# Side-chain substitutions in a minibinder against a halobacterial DUF3006 protein

The starting design was a helical, 94-residue minibinder set against a DUF3006 family protein from Halobacteria, or possibly one domain of it. All structures and binding outcomes here were predicted computationally, and none was measured.

Target: MSTYTAVVDRIVDGETAVLLLEESDGHDTQLDLPAGDLPTDAQREGAVLTVTLVDGAVTSIQYQPTATHERRESAQKRLDRLSTPLRERNEESADDGAEHDS

Starting design: SNSKKKLVKKVGADRMYKIIKKIYGKELKKRLLEILKKAKKLEPSRKKEIEEIEKKVKKGEELDSKDKKIIAIYFLYQVVQNPRMLDRFIPVLN

The predicted pose of the binder on its target:
Amino acid sequence: MSTYTAVVDRIVDGETAVLLLEESDGHDTQLDLPAGDLPTDAQREGAVLTVTLVDGAVTSIQYQPTATHERRESAQKRLDRLSTPLRERNEESADDGAEHDS
Amino acid sequence: SNSKKKLVKKVGADRMYKIIKKIYGKELKKRLLEILKKAKKLEPSRKKEIEEIEKKVKKGEELDSKDKKIIAIYFLYQVVQNPRMLDRFIPVLN
């Protein structure tokens, strides 16, 4: 019996969920299963799950909404840091006004 | 919305597209079509524009800068939704 934290990496053709099971050594193991086998609220990329395997078979899938939210918040903060810091220190005149030109 | 567009403007659409190509490698065509499919769901008002990009991708035709900008923005949407993608993106950016 092995319990993993897993992430939904992608949903292929609306039918197959590709999960990455996070190993303790930092290695990810890919597990594919029907998307309908996931909890309804977890049928989307980035959903964090707890997955239990017995003899290589999935016996439990539990959605972790708080962990999902926390990971997405952290990723957004990292992306924000990539997009803004030098602009505010050096060149303040070419800021948010230009983002509407498309 | 604003941080994704700002990052694409800062890096440039052509460079963002080169990064996306490097990340996806042999899977590029499949992954671009997945990005564009989700973009149509997120922004139905751009459906026709996105479908034209899909046609170019399926045919292997050259993408212009506007096409690459659209792809880059919705690629970053996926990066935020799946933090494992961010870990692939950061090292290639620099």

The binder's first, fifth and sixth helices lay along the target's helical stretch from Arg71 to Ser83. There, binder Lys4 and Leu76 rested against target Leu79, while binder Leu7, Ile90 and Leu93 gathered around target Leu82. The loop after the fifth helix hydrogen-bonded to target Asp9 and Arg72. Salt bridges joined binder Lys38 to target Glu45, binder Arg84 to target Glu22 and Asp28, and binder Asp87 to target Arg78.

Each trial modified the current lead, the best design up to that point, and was compared with it.

## 1. Lys4Trp + Arg31Trp

Lys4, in the first helix, lay against target Leu79, and Arg31, in the third, touched the like-charged target Arg10. The variant showed a loss of predicted affinity and was dropped. It could not be placed reliably on the target. A bulky indole may have fitted poorly at either site, but the two effects could not be separated.

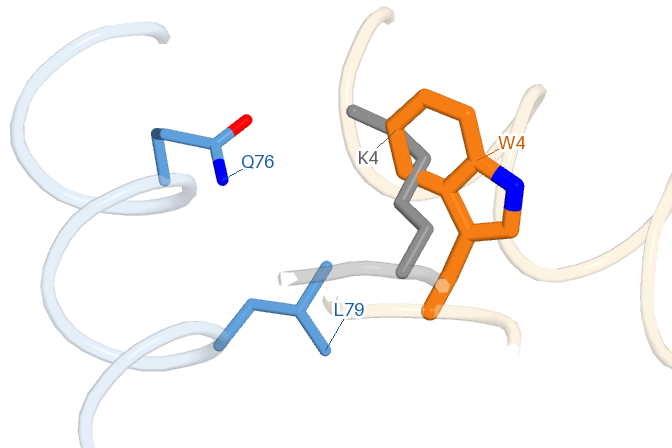
Lys4Trp beside target Gln76 and Leu79, with the old side chain gray, the new one orange and target residues blue. The close-ups each come from a single predicted structure, whose polar contacts are dashed; only those that persist from model to model count as bonds in the text.

## 2. Leu7Tyr + Phe89Ile

Leu7, in the first helix, contacted target Leu82 and Ser83, while Phe89, in the sixth, only grazed Leu82. The modelled hold on the target loosened, and the pair was discarded. No dependable binding mode emerged. Both substitutions reshaped the nonpolar surface around target Leu82, so either could have spoiled the fit.

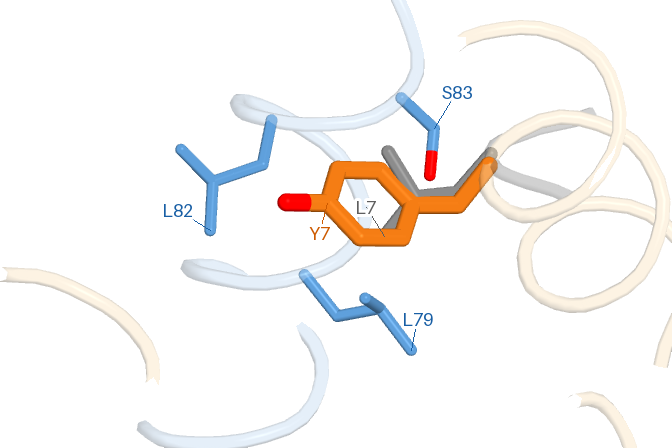
Leu7Tyr with target Leu79, Leu82 and Ser83.

## 3. Arg88Glu

Arg88, in the sixth helix, had no persistent contact with the target. Computationally, the binder carrying Arg88Glu bound comparably to the current lead, which was retained. Glutamate found no steady partner either, suggesting that charge at this position mattered little in the starting design.

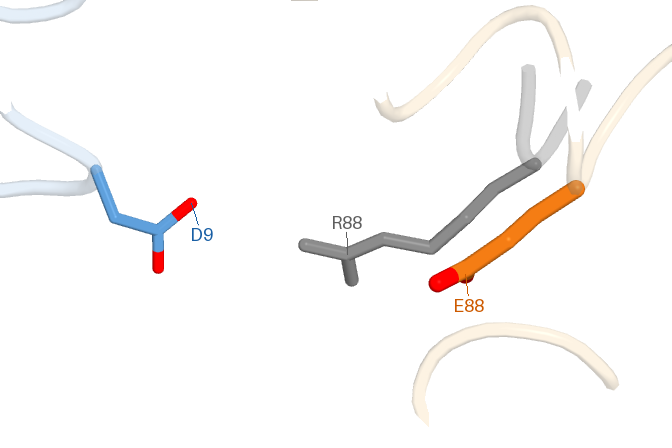
Arg88Glu and target Asp9.

## 4. Glu34Asp + Arg88Lys

Glu34, in the third helix, brushed target Arg10, and Arg88 had no regular partner. Predicted recognition of the target was about equal to that of the current lead, and neither substitution was kept. Asp34 sat near the like-charged target Glu45, while Lys88 remained unengaged. Conserving charge at these peripheral sites apparently disturbed little.

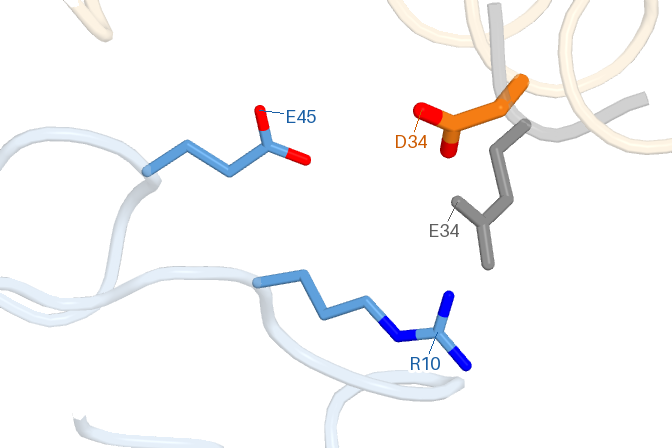
Glu34Asp with target Arg10 and Glu45.

## 5. Lys6Arg + Val80Tyr

Lys6, in the first helix, lightly touched target Ser83, and Val80, in the fifth, rested on target Gln76. The pair was predicted to reduce binding and was set aside. The variant's position on the target was uncertain. Tyrosine was the more drastic replacement and may have crowded the target helix, although it was not tested alone.

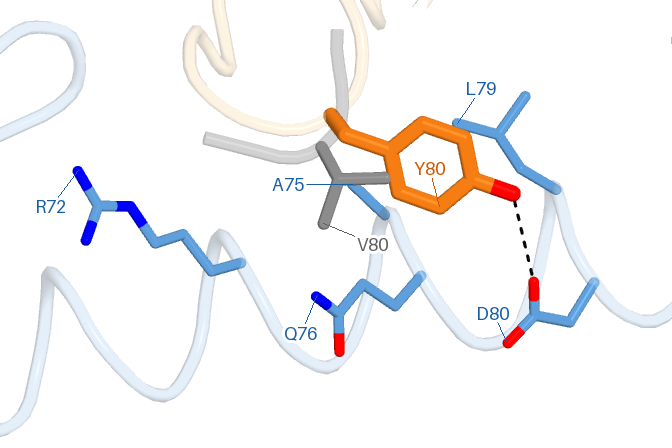
Val80Tyr with target Arg72, Ala75, Gln76, Leu79 and Asp80.

## 6. Arg88His

This substitution again replaced the sixth-helix arginine that lacked a steady partner. Predicted affinity fell, and arginine was retained. No reliable complex was obtained. Since glutamate and lysine had been tolerated here, neither charge nor contacts explained the result.

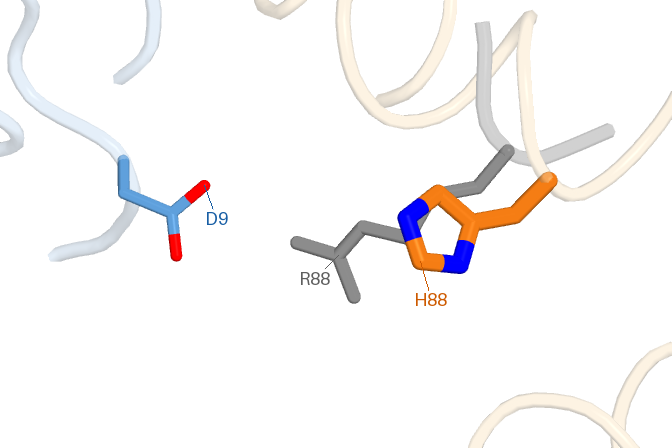
Arg88His and target Asp9.

## 7. Lys6Arg + Gln81Glu

Lys6 made glancing contact with target Ser83, and Gln81, in the loop after the fifth helix, hydrogen-bonded to target Arg72. The modelled hold tightened, and this variant became the current lead.

Arg6 formed a hydrogen bond to target Ser83, while Glu81 lay loosely among target Arg44, Glu45, Gly46 and Arg72. A carboxylate plausibly suited the neighboring arginines, but the gain could not be assigned to either substitution. The result also made Val80Tyr the likelier liability in trial 5.

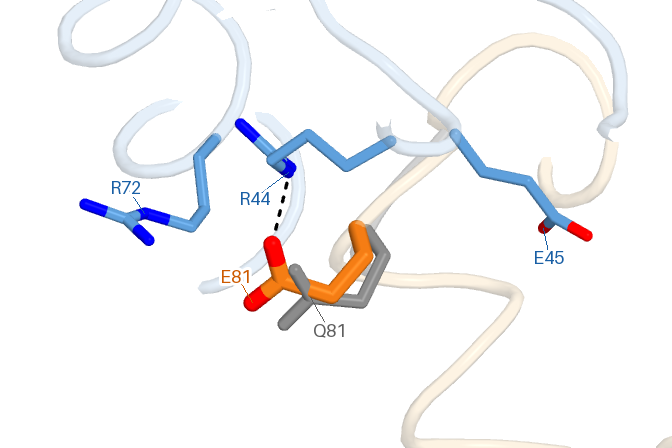
Gln81Glu with target Arg44, Glu45 and Arg72.

## 8. Leu86Asp + Asp87Gln

In the sixth helix, Leu86 lay against target Ala75 and Arg78, and Asp87 formed a salt bridge with that same arginine. Computationally, the variant bound far less favorably than the current lead, and it was rejected. It had no trustworthy placement. Putting a charge into a nonpolar contact and neutralizing the adjacent salt-bridge partner could each have been costly.

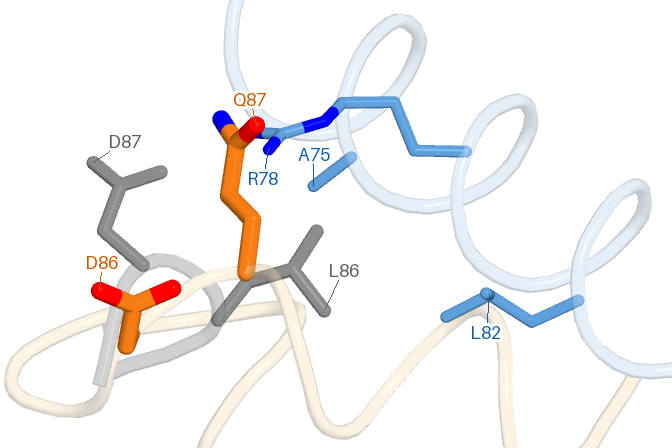
Leu86Asp + Asp87Gln, laid onto the earlier design's pose, with target Ala75, Arg78 and Leu82.

## 9. Val80Leu + Glu81Lys

Val80 contacted target Gln76, and Glu81 skimmed target Arg44, Glu45, Gly46 and Arg72. Predicted recognition was poorer than in the current lead, so the pair was not kept.

Leu80 reached target Ala75, Gln76 and Leu79, and Lys81 leaned on target Glu45. Elsewhere, binder Lys4 lost a hydrogen bond to target Gln76, and binder Leu76 and Pro83 lost contact with target Leu79 and Ala75, respectively. The larger leucine may have displaced its neighbors, or the lysine may have been repelled by the target arginines.

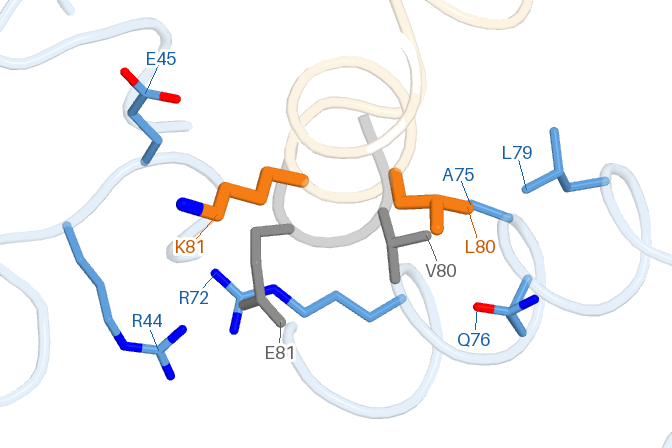
Val80Leu + Glu81Lys with target Arg44, Glu45, Arg72, Ala75, Gln76 and Leu79.

## 10. Lys4Pro

In the current lead, Lys4 hydrogen-bonded to target Gln76. Proline was predicted to enhance binding and was carried forward.

Pro4 settled against target Leu79. Binder Ser3 gained contact with that leucine and exchanged its hydrogen bond to target Gln76 for one to Ser83, while binder Leu76 drew away from Leu79. Proline is often well accommodated in a helix's first turn, and its compact ring probably suited this nonpolar spot.

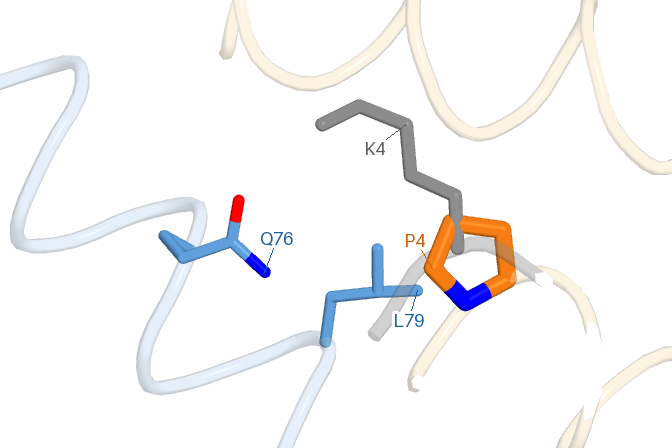
Lys4Pro with target Gln76 and Leu79.

## 11. Glu81Gln

Glu81 now engaged target Arg44 through a salt bridge and a hydrogen bond from its own backbone. Restoring glutamine brought a loss of predicted affinity, and glutamate stayed. Gln81 made a backbone hydrogen bond to target Arg72 in place of those interactions. Because the two side chains are similar in size, this single substitution pointed to the value of the negative charge.

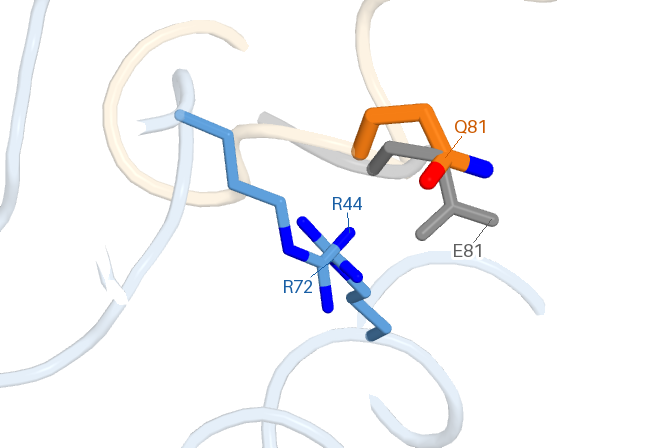
Glu81Gln with target Arg44 and Arg72.

## 12. Val79Ala

Val79, in the fifth helix, made no consistent contact with the target. The modelled hold became much tighter, and the variant took over as the current lead. Ala79 only grazed target Ala75, too little to explain so large a gain. Alanine favors helices more than the β-branched valine does, so it may have steadied this helix or let it seat more closely.

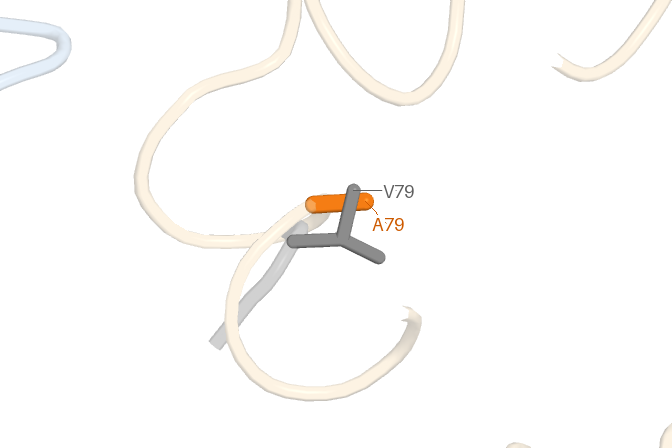
Val79Ala, with no target residue close enough to be drawn.

## 13. Ser3His + Glu81His

Ser3, in the first helix, touched target Leu79 and hydrogen-bonded to target Asp80 and Ser83. Glu81 had a salt bridge to target Arg72 and a backbone hydrogen bond to target Arg44. Computationally, the variant compared very unfavorably with the current lead and was discarded. Its binding mode was unresolved. Histidine removed the negative charge at position 81 and may also have been too large for the serine's niche.

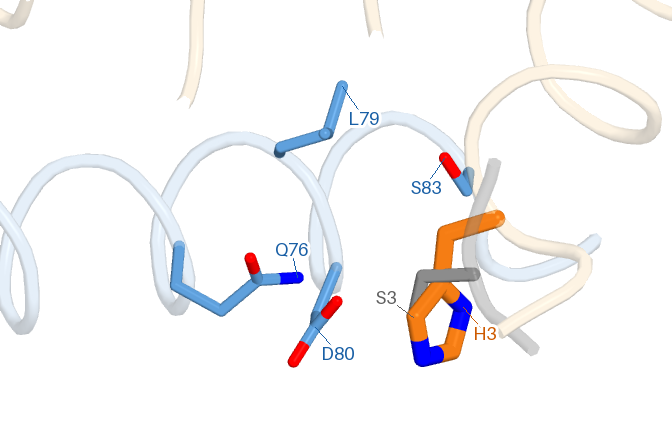
Ser3His with target Gln76, Leu79, Asp80 and Ser83.

## 14. Val80Tyr + Asn82His

Val80 lay against target Arg72 and Gln76. The loop residue Asn82 contacted target Gly46 and hydrogen-bonded to target Glu45 and the backbone of target Asp9. Predicted recognition was far poorer, and the current lead stood.

His82 preserved those hydrogen bonds and Tyr80 met target Ala75, Gln76 and Leu79, but the binder shifted. Binder Lys38 and Arg84 gained contacts, whereas the hydrogen bond from binder Ser3 to target Ser83 and a salt bridge from binder Arg31 to target Glu45 disappeared. Added bulk at either position may have forced a less favorable seating.

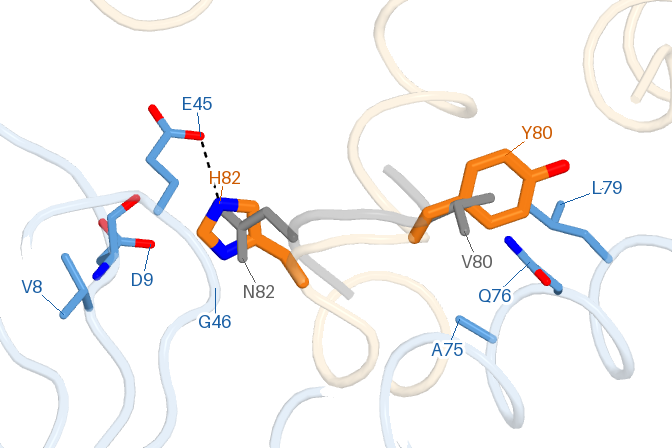
Val80Tyr + Asn82His with target Asp9, Glu45, Gly46, Ala75, Gln76 and Leu79.

## 15. Leu76Ser

Leu76, in the fifth helix, by now made only marginal contact with target Leu79. Serine was predicted to reduce binding sharply and was not adopted. Ser76 still grazed that leucine, but the distant links from binder Ser3 to target Ser83 and binder Arg31 to target Glu45 were lost. Leucine may therefore have supported the binder's own fold, a role poorly suited to a small polar residue.

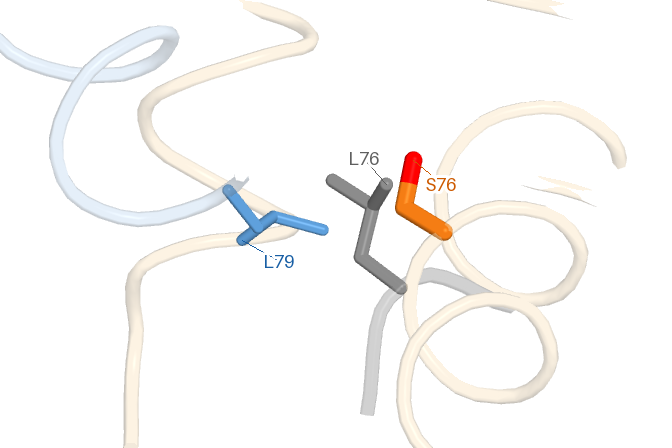
Leu76Ser and target Leu79.

## 16. Arg31Gln + Arg84Lys

Arg31 formed a salt bridge with target Glu45 but also pressed against the like-charged target Arg10. Arg84, in the sixth helix, paired with target Glu22 and Asp28. The variant gained predicted affinity and became the current lead.

Gln31 touched target Arg10 and Glu45 only lightly. Lys84 kept the salt bridges and added contact with target Val7 and Leu20, despite lying near the positive target Arg71. Binder Val80 reached target Leu79, and binder Asn82 traded its hydrogen bond to target Glu45 for one to Asp9. Relief of repulsion at position 31 and closer packing at position 84 were both plausible contributors.

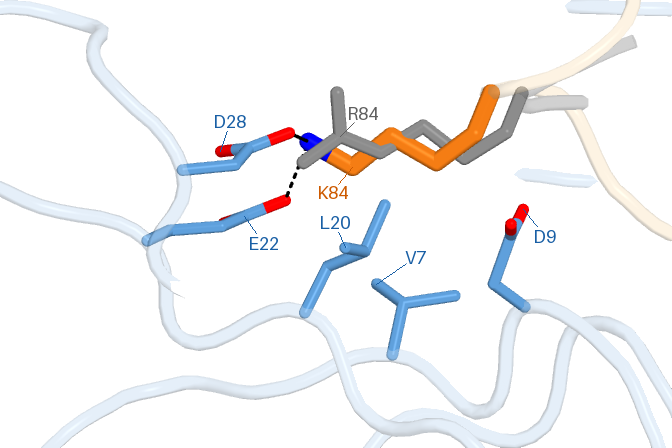
Arg84Lys with target Val7, Asp9, Leu20, Glu22 and Asp28.

## The final design and what the target favors

The best design came from trial 16 and carried Lys4Pro + Lys6Arg + Arg31Gln + Val79Ala + Gln81Glu + Arg84Lys. Its interface was modelled with confidence, and its predicted binding was far better than that of the starting design.

Final design: SNSPKRLVKKVGADRMYKIIKKIYGKELKKQLLEILKKAKKLEPSRKKEIEEIEKKVKKGEELDSKDKKIIAIYFLYQAVENPKMLDRFIPVLN

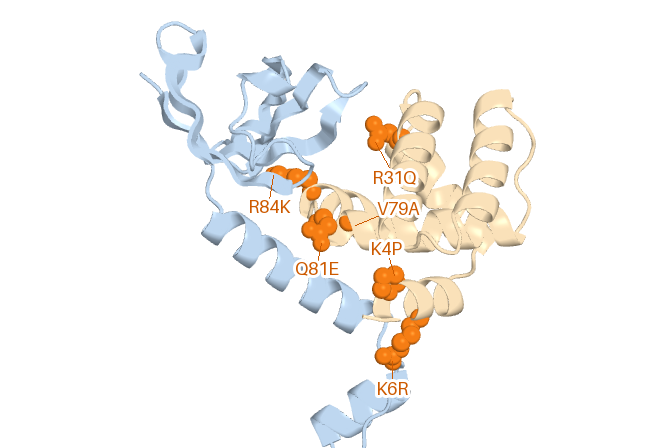
The final complex, with the target pale blue, the binder pale orange and side chains that differ from the start as orange spheres.

The predictions favored compact nonpolar side chains along the target helix. Binder Pro4 and Val80 covered target Leu79, Leu7 and Ile90 met target Leu82, and Pro83 and Leu86 flanked target Ala75. Alanine at binder position 79 and leucine at 76 were strongly preferred to valine and serine, respectively, despite little direct contact.

Around this core, the predictions favored complementary charges and small hydrogen-bonding residues. The clearest case was Glu81, between target Arg44 and Arg72. The final model also paired binder Lys84 with target Glu22 and Asp28, Asp87 with target Arg78, and Arg6 with target Glu88. Binder Ser3 hydrogen-bonded to target Asp80 and Ser83, and Asn82 to target Asp9, while neutral Gln31 sat beside target Arg10.

The predictions argued against removing the negative charge at binder position 81 or placing histidine at 88. On the weaker evidence of paired substitutions, they also disfavored aromatic rings at 3, 4, 7, 31 and 82, side chains larger than valine at 80, and disruption of the Leu86 and Asp87 pair.